# Notebook: substitutions in a minibinder against a ParB N-terminal domain-containing protein

The target is a ParB N-terminal domain-containing protein from Acidimicrobiia.

Target sequence: MSREDPYSVDAAKQAEADGHLGEWVTSFLSSPGSDNEALAAQLAFAGASFVGPVRLALDDLHPLAGPADHDFEIPVPAREWDDEVDAMDESLARGWEPPPLLVSYREGHYVLEDGNHRHDALRRAGATHTWAIVAFWDEAARADFSARPEQGEPSPPH

Starting binder: MRERRRRARRRARNLLPYGIRSIRMVERALEAGDIPGARELAAHMRKVFENDAKYFEEEPRASI

Structure prediction before any mutation:
């Protein structure tokens, strides 16, 4: 166990095993690494549930945010976007293990709720899959997900 | 100071998807006739925006 990185994939796996993945997600979204307390509040208000981390194909994830020269729901100026992604790619090249992405699932589709810059940085670095935590806005979505055959490489048992 | 500006901008960007989803939730509550639920959602939205507003007022030094 590493105290230095409470938001590593291994830390998330431990939180899942301990039955505390939801608290882990809230803590991460509130941290400087995410600065997304608004999403944490929204998930809590909805009574969202979580599973993971699991490995998902990056191409299966629908990013909400991206550079403004493309058609994203949350456009960001392209220079600003690229500056942040470039900084992340430098960190990846030095061995940084990014925290798992946070996605939501409904009816066969994944929305990338948190980690849109990390998603792009991972793709630019040549990754095809990454670790993600899957959020469910309601029980129907969770039940549908649980009934699917596994699509990616799941976390090993244990 | 550069890290503070980046954090403030990141928080502002995160508020946009929050706001869109919250407005849709309010609209759905109103369509269902759930006035108490719509009021609770609106109160949540106000509180989140008020909380985040202070990040833009607290450190305006030399950011120009």
């Amino acid at each position: 166990m590493s105290r230095e990185d409470p938001y590593s994939v291994d830390a998330a796996k431990q939180a899942e095993a301990d039955g505390h993945l939801g608290e882990w997600v809230t803590s991460f979204l509130s941290s400087p690494g995410s600065d997304n307390e608004a999403l944490a509040a929204q998930l809590a208000f909805a009574g969202a549930s979580f599973v993971g981390p699991v490995r998902l194909a990056l191409d299966d994830l629908h990013p909400l945010a991206g550079p403004a020269d493309h058609d994203f729901e949350i456009p960001v100026p392209a220079r600003e976007w690229d500056d942040e992604v470039d900084a992340m790619d430098e960190s990846l090249a030095r061995g940084w293990e990014p925290p798992p992405l946070l996605v939501s699932y409904r009816e066969g589709h994944y929305v990338l709720e948190d980690g849109n810059h990390r998603h792009d940085a991972l793709r630019r670095a040549g990754a095809t899959h990454t670790w993600a935590i899957v959020a469910f806005w309601d029980e129907a979505a969770r039940a549908d997900f649980s009934a699917r055959p596994e699509q990616g490489e799941p976390s090993p048992p244990h | 100071m550069r890290e503070r500006r980046r954090r403030a901008r990141r928080r502002a960007r995160n508020l946009l998807p929050y706001g869109i989803r919250s407005i849709r939730m309010v609209e759905r509550a109103l369509e269902a006739g759930d006035i108490p639920g719509a009021r609770e959602l609106a109160a949540h939205m106000r509180k989140v925006f008020e909380n985040d507003a202070k990040y833009f007022e607290e450190e305006p030094r030399a950011s120009i």

Every structure and binding effect described here is a computational prediction; none has been measured in a laboratory.

## Trial 1: R11M

R11 sits on the binder's first helix, where it packs against the target's D35 and forms salt bridges with the target's D35 and E37. The substitution puts methionine there. Note on the result: with R11M in place, the binder is predicted to bind the target worse, so the starting design remains the current lead. The model gives no reliable placement for M11, so there are no new contacts to read. A likely reason is charge: methionine can fill space beside two acidic residues but cannot pair with them.

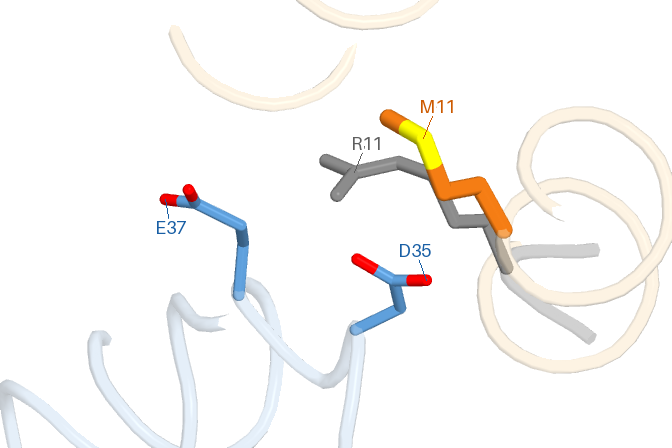
R11M in close-up with target residues D35 and E37; the old side chain is gray, the new one orange and the target blue. Throughout, dashed lines are the polar contacts of just the one model drawn; the text follows the consensus of the predictions, so the two can differ.

## Trial 2: R11T

The same arginine, with its salt bridges to the target's D35 and E37, is now replaced by threonine, which is shorter and uncharged. Of the two, the current lead is predicted to be the better binder, and by a wide margin. It carries forward unchanged. T11 has no dependable modelled position. Threonine probably loses on both counts, having neither the positive charge nor the length of arginine.

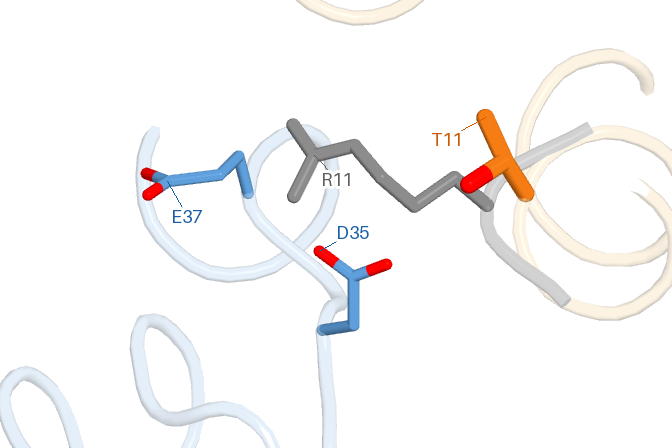
R11T in close-up with target residues D35 and E37.

## Trial 3: Y18L

Y18, further along helix 1, packs on the target's A38 and Q42, and its backbone hydrogen-bonds to Q42. Leucine keeps the position greasy but removes the aromatic ring. Relative to the current lead, Y18L is predicted to bind worse, and it is set aside. The mutant's contacts cannot be read with confidence. The loss of a broad, flat ring over A38 and Q42 is a reasonable explanation.

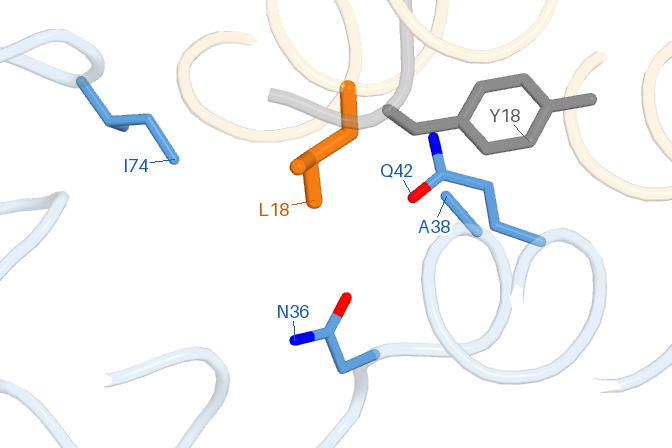
Y18L in close-up with target residues N36, A38, Q42 and I74.

## Trial 4: N14Q

N14 is on helix 1, facing a target loop. Its side chain hydrogen-bonds to the backbone of the target's S34 and D35, and it packs on the target's N36. Glutamine carries the same amide on a chain one carbon longer. The verdict on N14Q is a predicted loss of binding, and the lead does not change. No trustworthy pose shows where Q14 goes. Since the chemical group is the same, the extra length is the likely problem.

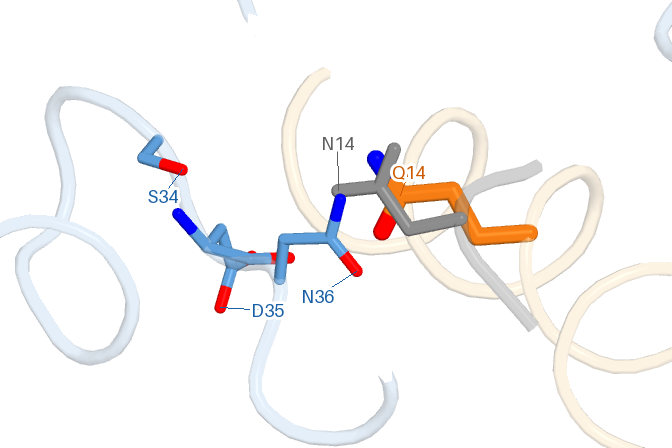
N14Q in close-up with target residues S34, D35 and N36.

## Trial 5: R11Y + N14L + R21L + M25K

Four helix 1 positions change together. R11 pairs with the target's D35 and E37, and N14 holds the S34 and D35 backbone. R21 hydrogen-bonds to the target's Q42, packs on Q42 and W137, and forms a salt bridge with E113. M25 packs on the target's F45. With all four substitutions in place, the binder is predicted to bind the target far worse, and the lead stays put. None of the new side chains is placed confidently. Together the changes remove two positive charges and a polar anchor, and they add a charge beside an aromatic residue, but the trial cannot divide the blame.

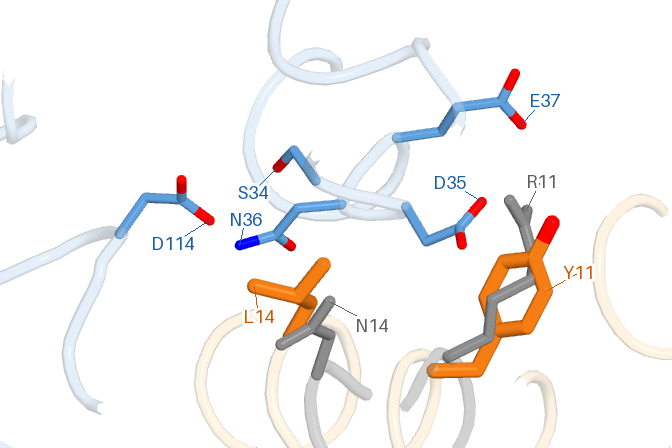
N14L and R11Y, laid onto the earlier design's pose, with target residues S34, D35, N36, E37 and D114.

## Trial 6: R6K + R7S + P17N + N51H

Two of these residues touch the target only lightly: R6 on helix 1, near the target's E84, and N51 on helix 2, near E37. The other two do more. R7 packs on the target's P32 and D35 and forms a salt bridge with D35, while P17 packs on I74. Between this mutant and the current lead, the lead is the better binder by prediction, with a large gap. The mutant's interface is not resolved with any confidence. Losing the R7 charge and the nonpolar contact of P17 could both contribute, though the shares remain unknown.

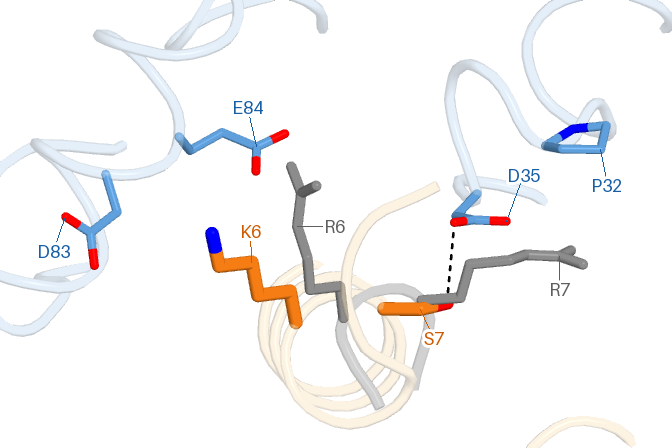
R7S and R6K in close-up with target residues P32, D35, D83 and E84.

## Trial 7: R10K

R10, on helix 1, hydrogen-bonds to the backbone of the target's P32 and forms salt bridges with D35 and E84. Lysine keeps the positive charge. Relative to the current lead, R10K is expected to bind worse, so the arginine stays. K10 has no reliable pose. Charge alone therefore seems insufficient here; arginine's larger head group, which can form more hydrogen bonds, may be what serves several partners at once.

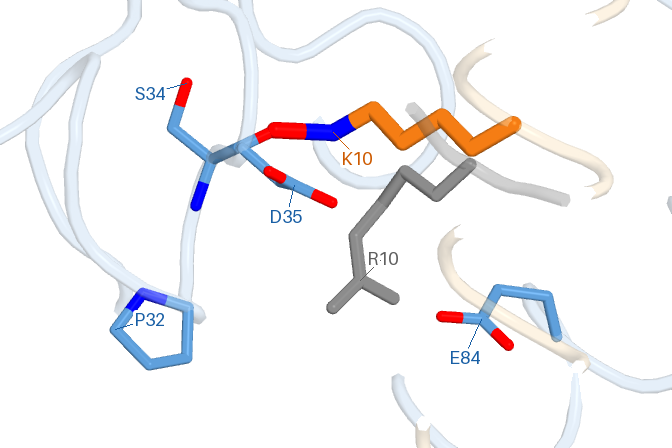
R10K in close-up with target residues P32, S34, D35 and E84.

## Trial 8: Y18F

Position 18 changes again, this time from tyrosine to phenylalanine. The ring stays and only the hydroxyl goes. Y18 packs on the target's A38 and Q42, with a backbone hydrogen bond to Q42. The computed verdict on Y18F is beneficial, and it becomes the current lead. F18 keeps all of those contacts, and elsewhere the binder's R24 gains a salt bridge with the target's E73. The hydroxyl had no listed partner on the target, so leaving it out may save the cost of burying a polar group.

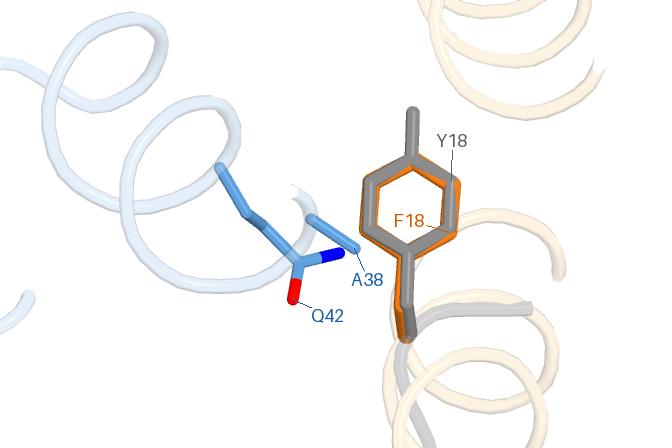
Y18F in close-up with target residues A38 and Q42.

## Trial 9: E40F

From here the lead carries F18. E40, on helix 2, packs against the target's F45, and phenylalanine would set one aromatic residue against another. With E40F in place, the binder is predicted to bind the target much worse, and E40 is kept. F40 cannot be placed with confidence. The match looks sensible on paper, so the contacts do not explain the drop; the bulkier ring may simply not fit.

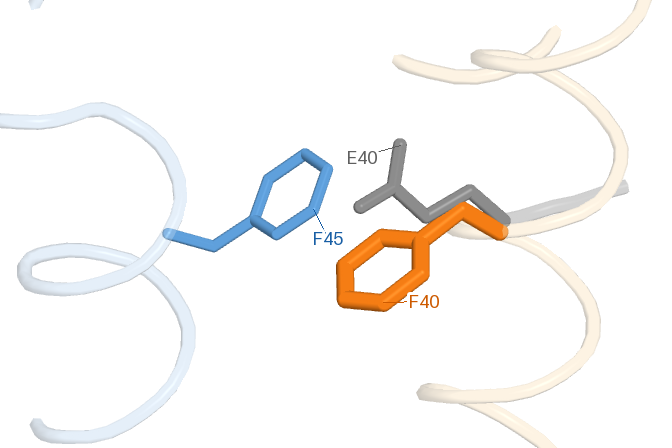
E40F in close-up with target residue F45.

## Trial 10: P17F

P17 packs on the target's I74, and the substitution offers a much larger nonpolar side chain. Of the pair, the current lead is predicted to bind far better than the mutant. This time the pose is readable. F17 reaches the target's L64, A65 and I74, R9 gains a salt bridge with E80, I20 packs on I74 and R21 on L39. In exchange, R7 loses its packing and salt bridge with D35, and R11 its packing on E37. The lost charge pairing at D35 may cost more than the added nonpolar contact returns, despite the longer contact list.

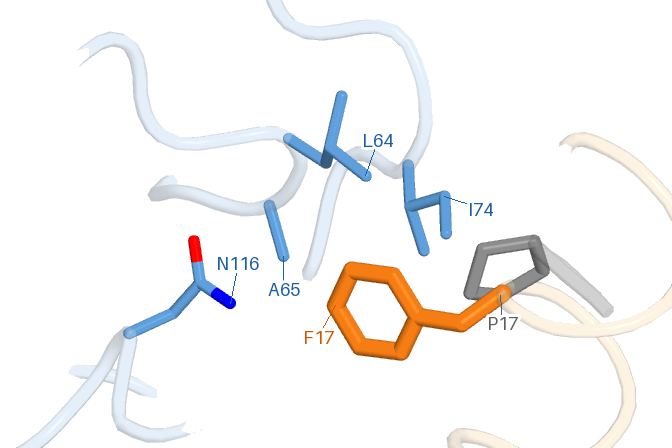
P17F in close-up with target residues L64, A65, I74 and N116.

## Trial 11: L15R

L15, on helix 1, makes only slight contact with the target's A38. Arginine brings length and charge. Relative to the current lead, L15R is predicted to bind far worse, and it is not kept. The model offers no firm pose for R15. A charged chain beside a small nonpolar alanine is a poor match, but so light a contact does not fully account for so large a fall.

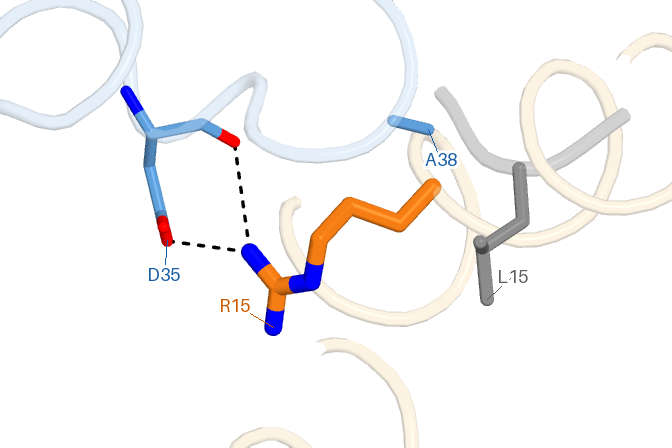
L15R in close-up with target residues D35 and A38.

## Trial 12: R10F

In the current lead, R10 hydrogen-bonds to the backbone of the target's P32 and both packs on and pairs with D35. Phenylalanine replaces it. The model scores R10F as strongly detrimental, and the lead is retained. F10 has no dependable position. Where lysine gave a plain predicted loss, an uncharged ring gives a large one, which fits a site that needs positive charge first and arginine's shape second.

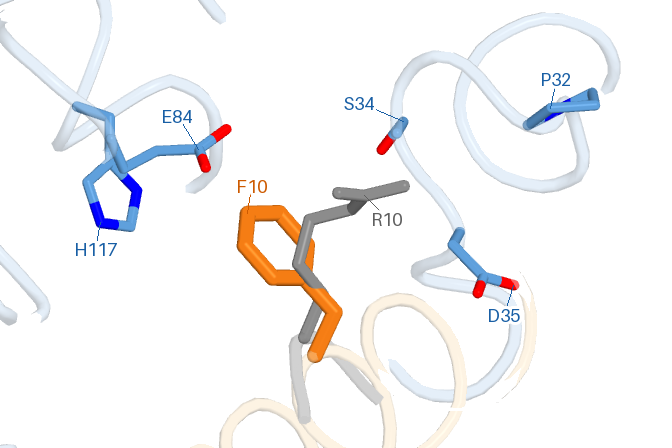
R10F in close-up with target residues P32, S34, D35, E84 and H117.

## Trial 13: R21L

R21 packs on the target's Q42 and W137 and forms a salt bridge with E113. It changed once before, within a group; here leucine replaces it alone. With R21L in place, the binder is expected to bind the target far worse, and R21 stays. L21 still packs on Q42 and W137, but the salt bridge is gone. So are F18's backbone hydrogen bond to Q42 and N51's hydrogen bond to E37. H44 gains a hydrogen bond to Q42, while R28 comes near the target's like-charged R106. The lost charge pairing is the likeliest cause, since the packing survives.

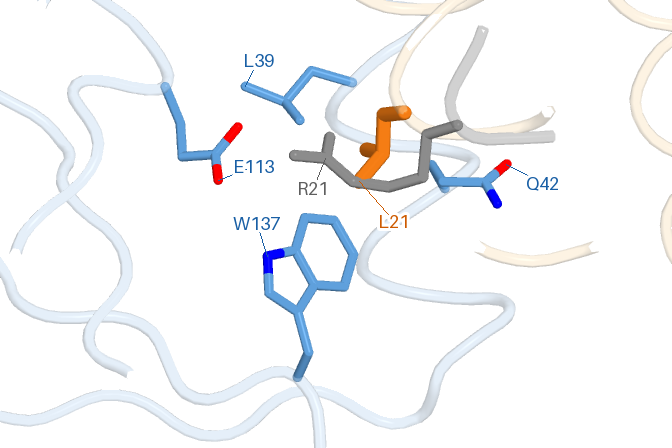
R21L in close-up with target residues L39, Q42, E113 and W137.

## Trial 14: M25W

M25, further along helix 1, now has only slight contact with the target's Q42. Tryptophan replaces it. Of the two, the mutant is predicted to be the better binder, and by a large margin, so M25W joins Y18F in the current lead. W25 packs on the target's Q42 and W137. A large aromatic side chain probably covers surface that methionine left largely unused.

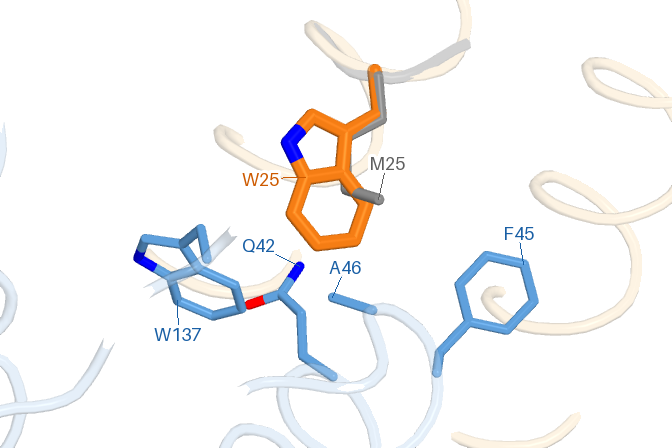
M25W in close-up with target residues Q42, F45, A46 and W137.

## Trial 15: R11H

R11 packs on and forms salt bridges with the target's D35 and E37. Histidine is smaller and can still hydrogen-bond. Relative to the current lead, R11H is predicted to bind about the same, and the lead keeps R11. H11 hydrogen-bonds to both the backbone and the side chain of D35 and packs on it. Y55 gains a hydrogen bond to E37, while R10 loses its bond to the P32 backbone. These gains and losses plausibly offset each other.

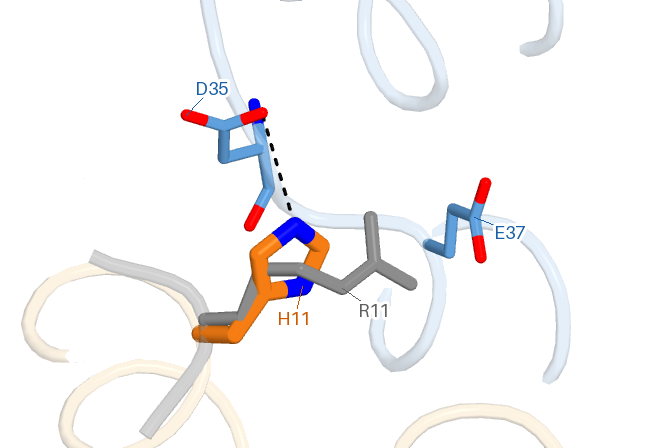
R11H in close-up with target residues D35 and E37.

## Trial 16: R11H + P36D + G37L + N51R

R11H returns with three helix 2 substitutions. R11 still packs on and pairs with the target's D35 and E37; P36 and G37 make no steady contact with the target, and N51 only grazes E37. The verdict on this mutant is beneficial by prediction, and all four substitutions enter the lead. H11 bonds to D35 as before and packs on D35 and E37. R51 hydrogen-bonds to the backbone of E37, Y55 hydrogen-bonds to E37, and L15 packs on A38. R10 loses its bond to the P32 backbone, R13 its salt bridge with E84, and N14 its bond to the S34 backbone. D36 and L37 still touch nothing steadily. R11H alone was predicted to be neutral, so the gain seems to need the other changes; R51 is a plausible contributor, but it was not tested alone.

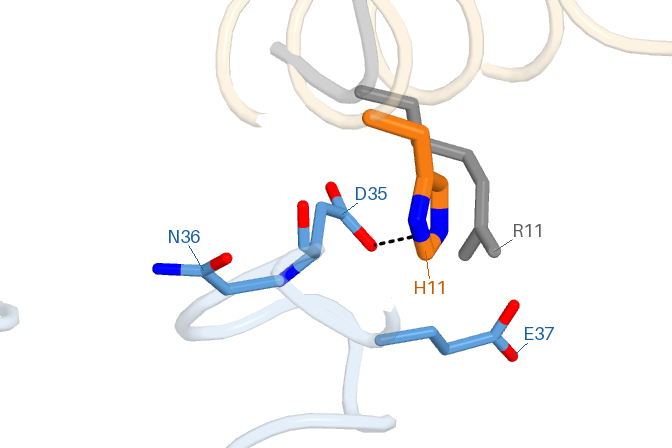
R11H in the four-substitution mutant, with target residues D35, N36 and E37.

## Trial 17: R7Y + N14Q + P17L + Y55F

In the new lead, R7 packs on the target's P32 and D35 and pairs with D35. N14 bonds to the D35 backbone and packs on N36, P17 packs on I74, and Y55, on helix 2, hydrogen-bonds to E37. With these four substitutions in place, the binder is predicted to bind the target far worse, and none is kept. No new contact is reliably modelled. The set removes a charge and a hydroxyl that both have partners, and N14Q was already predicted to be unfavorable alone; the rest of the loss cannot be assigned.

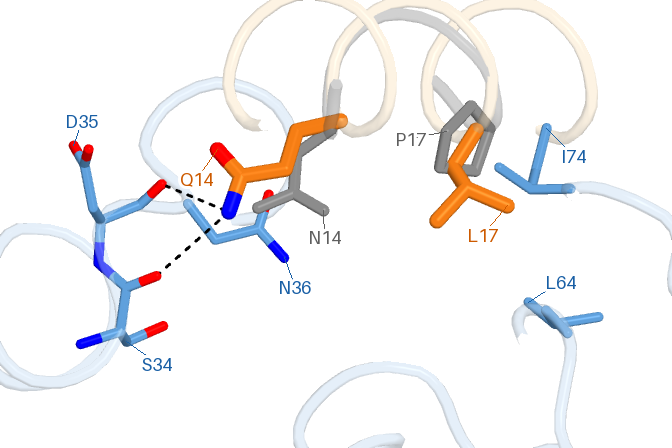
N14Q and P17L in close-up with target residues S34, D35, N36, L64 and I74.

## Trial 18: H44K

H44, on helix 2, packs on the target's A41 and F45. Lysine is longer and carries a full positive charge. Of the two, the current lead is the better binder by prediction, and the difference is large. K44 has no confident placement. A charged chain end is probably a poor partner for alanine and phenylalanine.

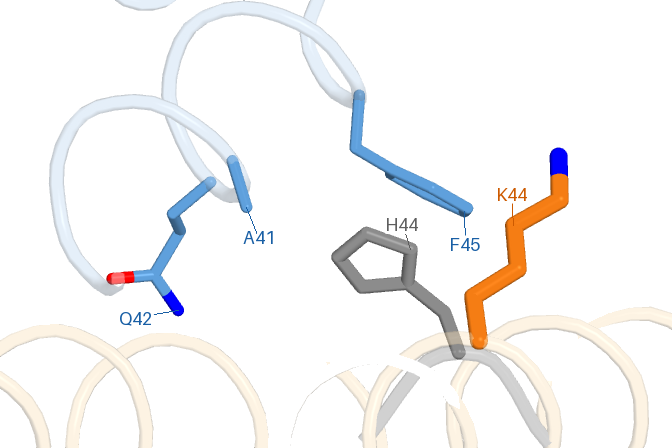
H44K, laid onto the earlier design's pose, with target residues A41, Q42 and F45.

## Trial 19: R13E + F18L + S22T + D52S

R13 packs on the target's V76 and pairs with E80. F18 covers A38 and Q42, S22 hydrogen-bonds to Q42, and D52 lies near the like-charged E37. Relative to the current lead, this mutant is expected to bind far worse, and the lead stands. Its pose is too uncertain to read. R13E would set negative against negative at E80, and leucine at position 18 was predicted to be unfavorable before, so either may outweigh any relief from D52S.

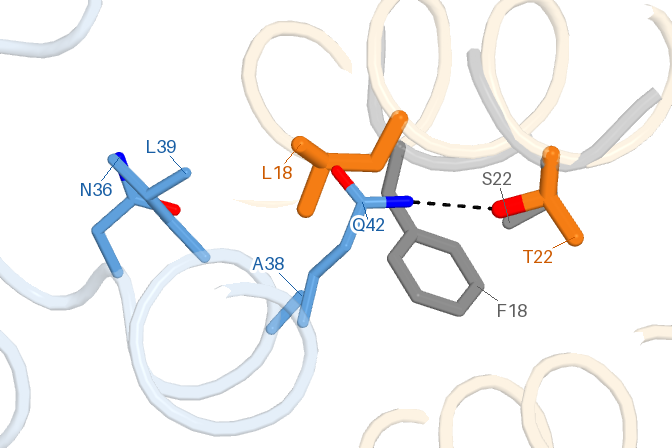
F18L and S22T in close-up with target residues N36, A38, L39 and Q42.

## The final design

The best design is the mutant from trial 16, which carries R11H, Y18F, M25W, P36D, G37L and N51R. It is predicted to bind far better than the starting binder, with a confident modelled interface.

Final binder: MRERRRRARRHARNLLPFGIRSIRWVERALEAGDIDLARELAAHMRKVFERDAKYFEEEPRASI

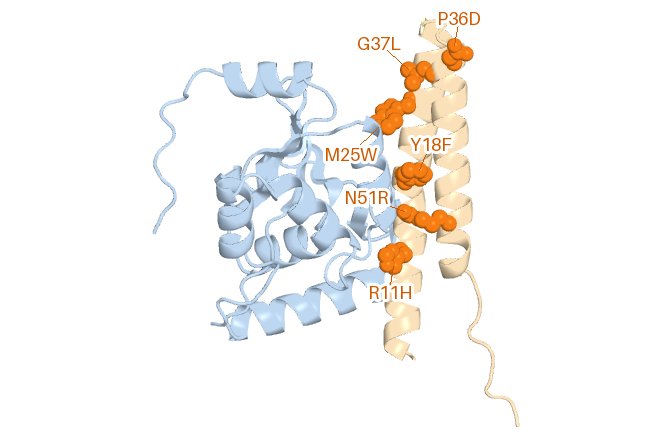
The whole final complex, with the target in pale blue, the binder in pale orange and the side chains that differ from the start as orange spheres.

## What this target wants from a binder

The predictions favor a first helix that is basic at one end and aromatic further along. Near the target's acidic D35 and E37, position 10 calls for arginine: lysine is predicted to be worse and phenylalanine much worse. Position 11 accepts arginine or histidine, but not methionine or threonine. R7 and R13 also pair with acids, though they changed only in groups, so their individual worth is unproven. N14 suits the loop backbone, and even glutamine is a predicted step down.

Around Q42 and W137, the predictions favor phenylalanine at 18, ahead of tyrosine, with leucine behind both. They favor tryptophan at 25 and arginine at 21, where the pairing with E113 appears to matter beyond packing. P17 is best kept against I74, since phenylalanine there comes with lost contacts to the acidic residues.

On helix 2, E40 and H44 beside F45 are best left alone: phenylalanine at 40 and lysine at 44 are both predicted to be strongly unfavorable. Arginine at 51 is promising but untested by itself. The main things to avoid, as the predictions have it, are losing positive charge opposite the target's acids, placing charge against its nonpolar patches, as with L15R and H44K, and assuming that more bulk or more contacts means better binding.